Designing a minibinder against an enoyl reductase domain-containing protein

Our target is an enoyl reductase (ER) domain-containing protein from leotiomyceta, with this sequence: MPQDPEHQAAFLDGPQKPLRVGPTHTEKPRPGEVLIAVAAVAVNPVDWKIQDHGILIKEWPAILGEDVAGEIVEVGEGVTNFSKGQRVIGHALFFKSGELKHSGFQEFVICPQASVAALPDSISYEAGAVLPLSVSTAGVGLFQPNQLALDKPSTNPKKNGKTLLVWGGSSSVGTSAIQLGVAAGYDVITTASKKNFDLVKNLGATAVFDYSSPDAVAELVAELKKGAFAGAFDAIGLRESQHIIAQVMTELGGGHIATVLPPPEDLPPTVTSSTILAYTIISEYPEVGKAVWEDFLPQALKTGQFKPSPPEKVVGKGLDSLQTAFDQQKAGVSAAKIVVTL

The binder starts from this sequence: MKELEDKAREVLDEVFSEDTEKAKDHKEFTFEVLKNLVELIDNLEDEEKKERMIERFRKMLIMIRKSTKRYQTLDAKARKVLLWALVLHEEIMQ

Structure prediction before any mutation:
Amino acid sequence: MPQDPEHQAAFLDGPQKPLRVGPTHTEKPRPGEVLIAVAAVAVNPVDWKIQDHGILIKEWPAILGEDVAGEIVEVGEGVTNFSKGQRVIGHALFFKSGELKHSGFQEFVICPQASVAALPDSISYEAGAVLPLSVSTAGVGLFQPNQLALDKPSTNPKKNGKTLLVWGGSSSVGTSAIQLGVAAGYDVITTASKKNFDLVKNLGATAVFDYSSPDAVAELVAELKKGAFAGAFDAIGLRESQHIIAQVMTELGGGHIATVLPPPEDLPPTVTSSTILAYTIISEYPEVGKAVWEDFLPQALKTGQFKPSPPEKVVGKGLDSLQTAFDQQKAGVSAAKIVVTL
Amino acid sequence: MKELEDKAREVLDEVFSEDTEKAKDHKEFTFEVLKNLVELIDNLEDEEKKERMIERFRKMLIMIRKSTKRYQTLDAKARKVLLWALVLHEEIMQ
């Protein structure tokens, strides 16, 4: 028998170490999984934070990466919605499984079909790669029963008379939260810096305000009161943002914040908060995952109802460009998602 | 600083109370992470920052106990603990 095929991956050998490109085995997909030849990957803040701090990783070396776009090259038993040659985006689930084959920063990744969506020909792999983690993160926070528990998105949405606050609307997660909230029938009120007002309005936000304005709290309250307030999604997650959100919500009678980082311990008693774990959209709440990843996202991408956002910033080609991508993500980005092509 | 370690163990015993090998494995790993945070705090030279980080660690444990109740699986609970630890680690190292 010939040896199992091999491909290249970007390994992290421990905290405080640079990424190392080296060989790994190309495994076959299990039942319900697909194997993707990766064309583009995006870098997320968690990636360089793991490199710096090592927390979240039990065993070394690790392969990271949550966002992939590419072409299916093999499907596992029972997979009927995807076929070889199909263009897709995928939420790579290493953080759920702990198995290196499920990580995005390699030439071939295995994903469960539940976290994969068809990518229309009109969208490049680079643009598509900006979406997977942000769609899962927004989907969890908006729709899971243990989060905001909002109405699910539809390809033919009807207004429901409710308002939703999205804090940090021009971030990767924020742009997905706006679009999913609009697709679920909500009037989405958001915050962004003035330079990004057009971006968030073009994604369907009903109104946008600059949170640094001294009038921001009053303006947000006035706008959110125009419908039944459904809660807040905090795409920023800083202690300062959650306190300002809580101030707004106190004027509205309280409610719940779904947030991307741990909430502060001193929120007012009428305001509750929960931190999002993106992979629970597949694990604990597969019905939410189905509604977002299967029933909504492929059709919405095809029609343009849901758009890749923020714009991709391609910083290099090849796995050996990933360390530069980590460094740039750590230095900070504004309304852009860092992408590496393979 | 032993008191912080003891409190961390108490909280993790509650979070991972199931009598399974998976629960024991998660408890052991998350405790090792939290113990390392206590050691980092203990080694801070700036006494004012040290006192702030001790209080942040205590409050983190309260929030861990509270927030993990929202999750049904041991894997999600463990990931939640590790996310809180990562955030505090960043604050300690700043």

All structures and effects described here come from computational prediction rather than measurement, and real binding may differ.

We begin with the binder mutations V33W, R70S and W84I, which together are predicted to be severely damaging. In the starting design, our baseline, V33 rests against the target's I55, R70 hydrogen-bonds to its N146, and W84 lies on its P262 and P263. The mutant cannot be placed reliably on the target, so we cannot tell which change matters, and none is kept.

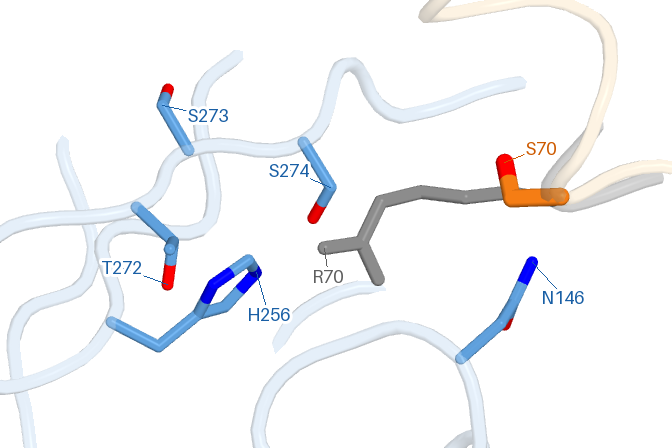
R70S is shown near target N146 and S274, with the old side chain gray, the new one orange and the target's residues blue. Dashes in these pictures mark polar contacts in a single prediction; the text goes by what most predictions agree on, which may be fewer bonds.

Next come H89Q and E90Y in the binder's fourth helix, a pair predicted to be highly damaging. Q89 still touches target I55 but loses the histidine's hydrogen bond and packing with target H53. Y90 only grazes H53 and, being uncharged, gives up the salt bridge to target K49. Binder L86 loses contact with K49 too. Loosening this polar patch plausibly explains the result.

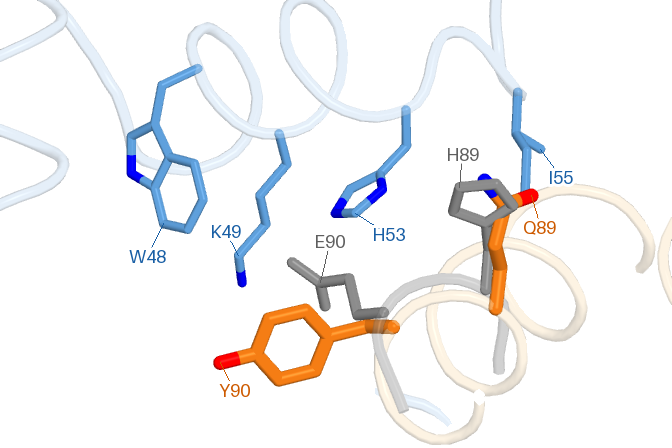
H89Q and E90Y appear with target K49, H53 and I55.

In the same helix, L86T with H89W is predicted to be very damaging. Baseline L86 nestles against target K49, H53 and I55, with binder H89 alongside. Threonine offers less nonpolar surface and tryptophan needs more room, but with no dependable model of the complex, either explanation is a guess.

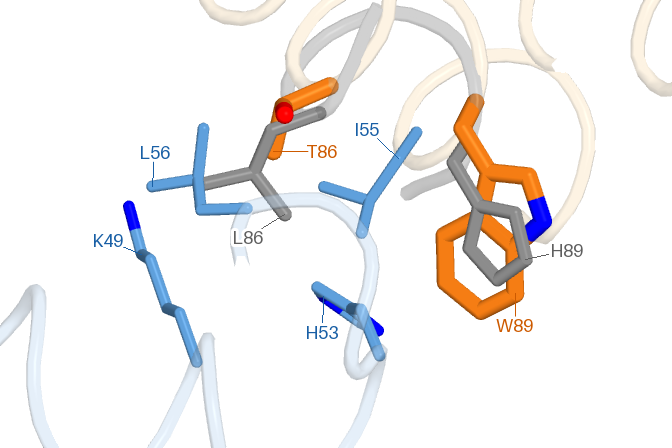
L86T and H89W are drawn beside target K49, H53 and I55.

For K59E, L86F and E90Q, the prediction is strongly damaging. In the baseline, K59 forms a salt bridge with target E265, as E90 does with target K49. The mutations reverse one charge, remove the other and enlarge the side chain at 86. No clear binding position emerges, perhaps because the charges no longer match.

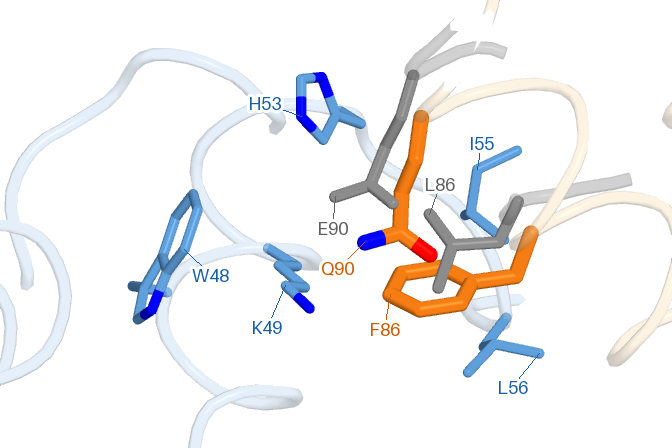
L86F and E90Q are seen with target K49, H53 and I55.

Now take V33I and E90R, predicted to be severely damaging. Isoleucine adds just one carbon beside target I55, whereas arginine brings a positive charge to the position that paired with target K49. Repulsion is a reasonable suspect, although this mutant has no trustworthy placement and does not isolate E90R.

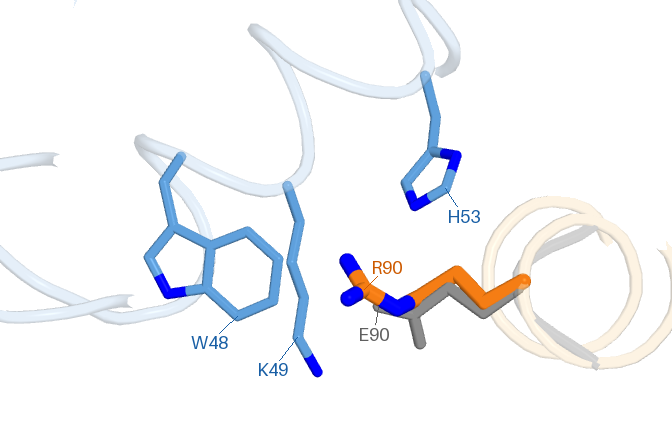
E90R is overlaid on the baseline pose, near target W48, K49 and H53.

Combining Y71A with A85K is predicted to be highly damaging. Y71, in a binder loop, hydrogen-bonds to the backbone of target T275 and leans on L277 and T280, while binder A85 sits against target I55. The docking becomes uncertain, possibly from losing the ring or from forcing a long, charged side chain against a greasy one.

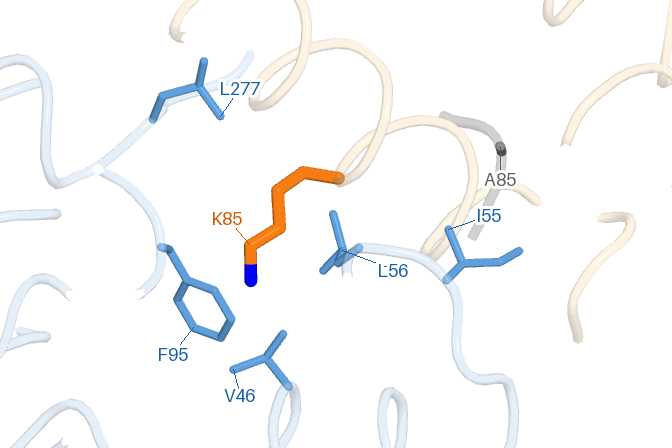
A85K is superimposed on the baseline pose, with target I55, L56 and F95.

The mutations T73S and A76S are predicted to be advantageous. They lie where the binder's loop enters its fourth helix. S73 keeps a hydrogen bond to target E284, and S76 makes a new one where alanine hardly reached the target. Small hydroxyl groups suit a carboxylate, and this gain may outweigh the loss of the loop's backbone hydrogen bonds to E284 and some packing. Both serines enter the baseline.

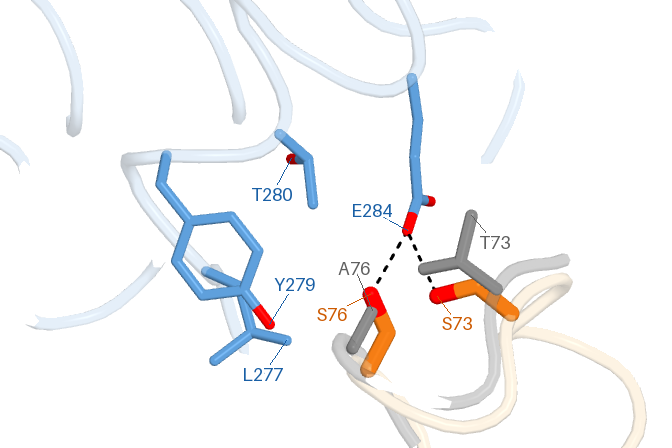
T73S and A76S are shown with target L277, Y279 and E284.

On this new baseline, W84F plus H89K is predicted to be very damaging. One shrinks the ring covering target P262 and P263, and the other replaces the histidine bonded to target H53. The mutant finds no convincing position, and the old contacts alone do not explain why.

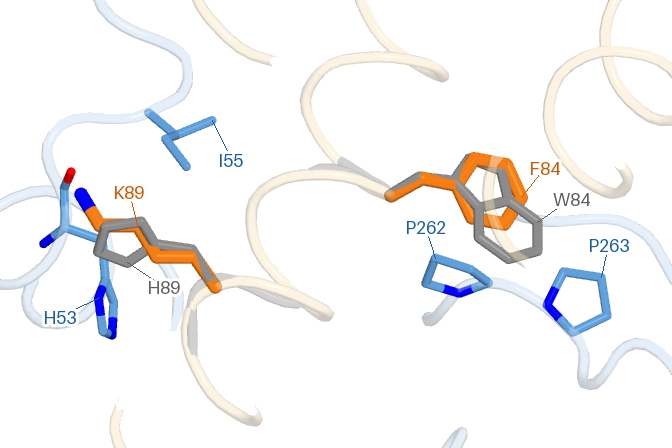
W84F and H89K are laid onto the baseline pose, beside target H53, I55, P262 and P263.

With R70F and R79M, we get a mutant predicted to be severely damaging. Both arginines hydrogen-bond to the target's backbone, R70 at N146 and R79 at L56 and F95. Neither new side chain can donate such bonds, which may be why the complex is no longer modelled with confidence.

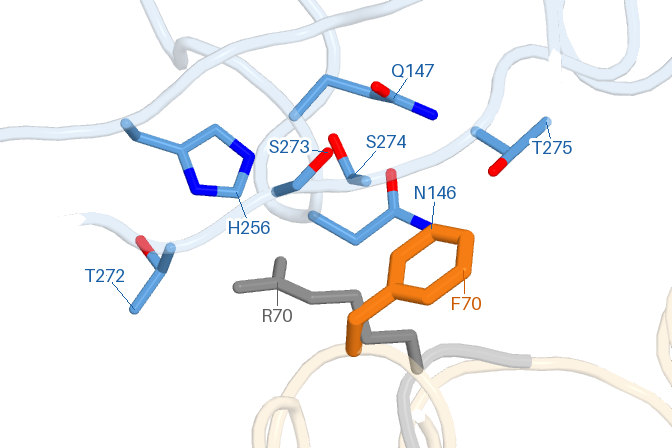
R70F is drawn among target N146, Q147 and S274.

The combination T20S, I54A and W84F is predicted to be tolerated, leaving the design about level. Binder positions 20 and 54 have no persistent target contact before or after. F84 holds target P262 but loses P263, while binder M63 picks up P263 and P264, perhaps compensating. Binder R70 also loses a backbone hydrogen bond to target N146. With no clear gain, the baseline stays.

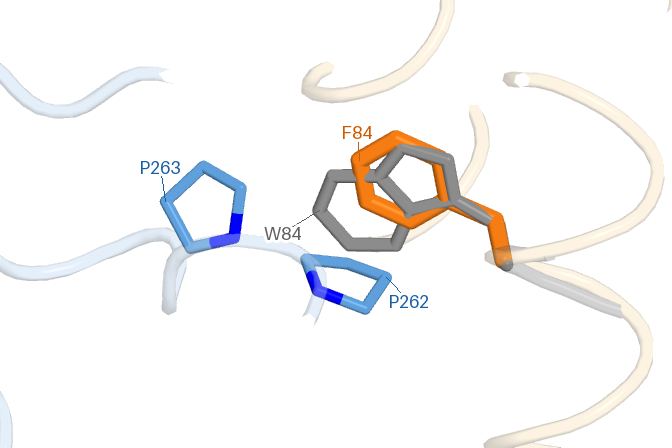
W84F appears next to target P262 and P263.

Introducing R56Y and S73Y is predicted to be strongly damaging. Although R56, in the binder's third helix, lies near the positive target residue R239, it also forms a salt bridge with target E265. Y56 has no lasting contact. Y73 touches target E284 without the serine's hydrogen bond. Losing polar partners for these glutamates is the likely cost.

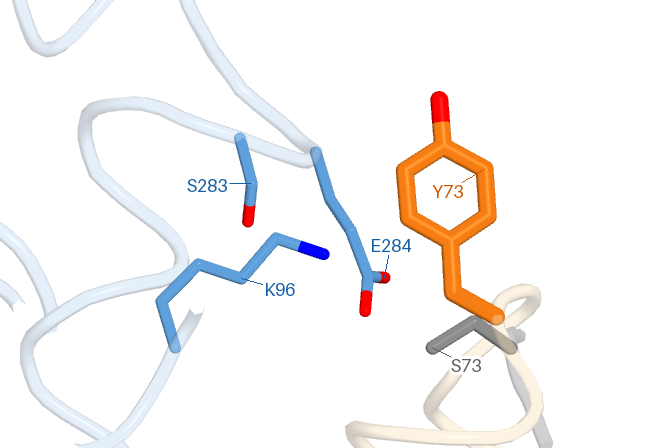
S73Y is shown with target K96, S283 and E284.

Together, V33D, R56Q and K59Y are predicted to be highly damaging. They put a charge where valine met target I55 and remove the positive side chains paired with target E265. Either could hurt, but there is no reliable bound structure to consult.

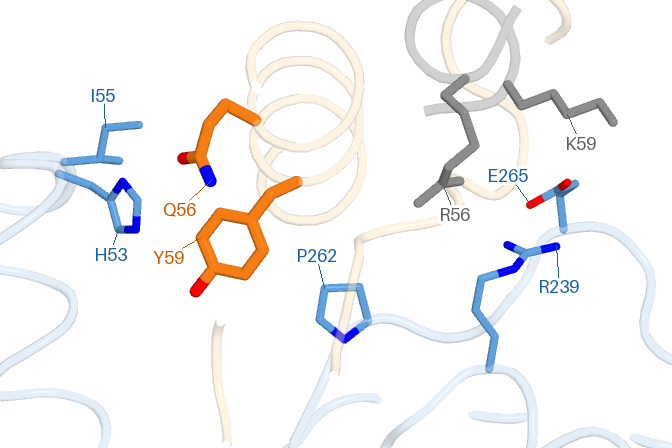
R56Q and K59Y are overlaid on the baseline pose, with target R239 and E265.

Shortening side chains through R70V, R79G and L82V is predicted to be very damaging. V82 still touches target I55 and L56. However, V70 lets go of target N146 and S274, and G79 loses the backbone partners L56 and F95 and only skims target L277 and Y279. The missing arginines seem the likelier cause, and glycine may also weaken the helix.

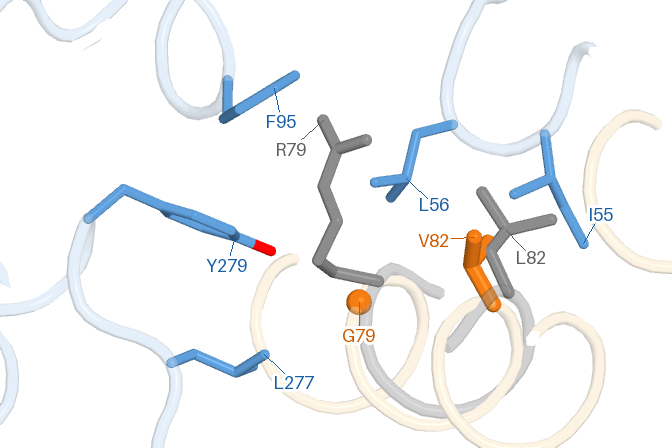
R79G and L82V are seen with target I55, L56, F95, L277 and Y279.

Consider A78K, K80L and H89K, all in the fourth helix, which are predicted to be advantageous. Position 78 makes no stable target contact either way. L80 settles against target T275, which lysine only brushed. K89 keeps the packing against target H53 and I55 and hydrogen-bonds to the H53 backbone, while binder Y71 gains a hydrogen bond to target Q147. H89K also appeared in a damaging mutant, so its companions seem to matter, and no single mutation can take the credit. All three join the baseline.

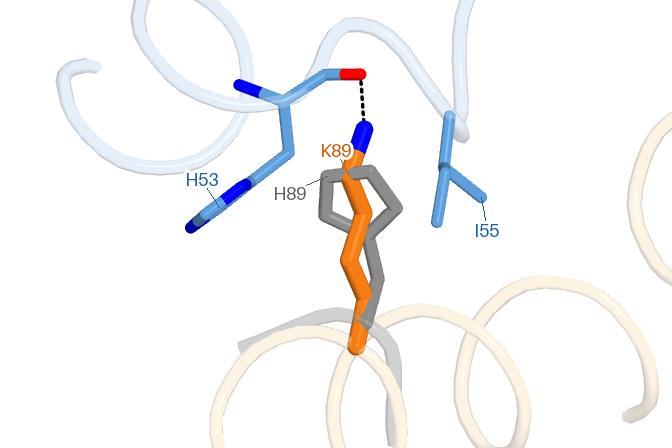
H89K is drawn beside target H53 and I55.

From there, D25E, K59N and L80T are predicted to be severely damaging. They lengthen the acid paired with target K58, remove a charge paired with target E265 and shrink the side chain against target T275. The binder's placement becomes uncertain, leaving the cause unresolved and the baseline unchanged.

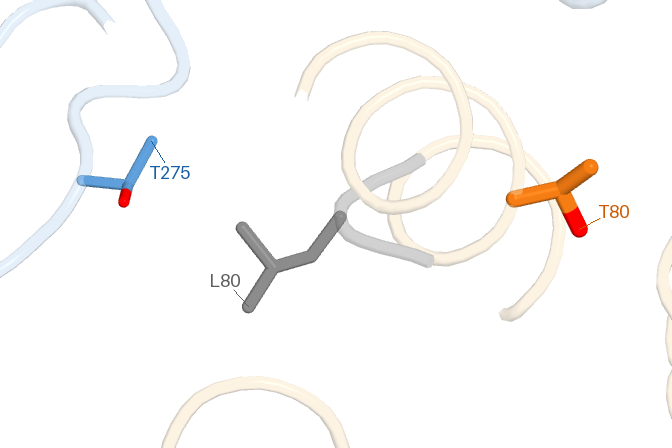
L80T is superimposed on the baseline pose, next to target T275.

The best design therefore carries T73S, S76 in place of A76, A78K, K80L and H89K. It is predicted to be far better than the start, with a confidently modelled interface, and its sequence is: MKELEDKAREVLDEVFSEDTEKAKDHKEFTFEVLKNLVELIDNLEDEEKKERMIERFRKMLIMIRKSTKRYQSLDSKKRLVLLWALVLKEEIMQ

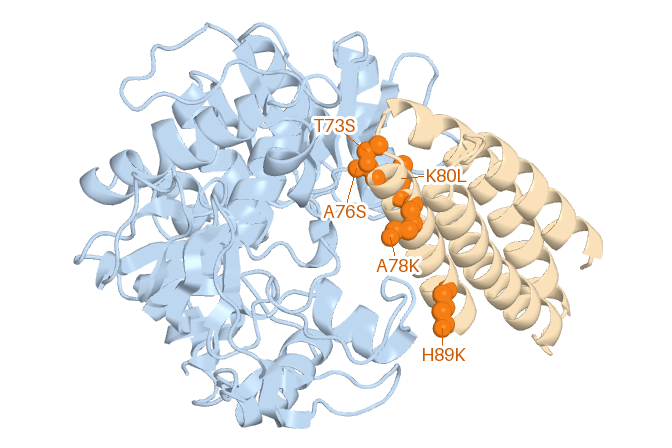
The whole final complex shows the target in pale blue, the binder in pale orange and the side chains that differ from the start as orange spheres.

So what does this target want? The predictions favor small hydroxyl side chains at binder positions 73 and 76, beside target E284, and the combination of leucine at 80 against target T275 with lysine at 89 against target H53. They favor keeping complementary charges: binder E90 and D25 for target K49 and K58, and binder R56 and K59 for target E265. Binder R70, Y71 and R79 supply hydrogen bonds to the target's backbone. Nonpolar V33, L82, A85 and L86 on the binder surround target I55, and an aromatic ring at 84 covers target P262.

The predictions argue against removing those charges or backbone-binding side chains, putting charges at 33 or 85, or placing a bulky ring at 73. Every mutant changed several positions at once, so each of these preferences remains an inference.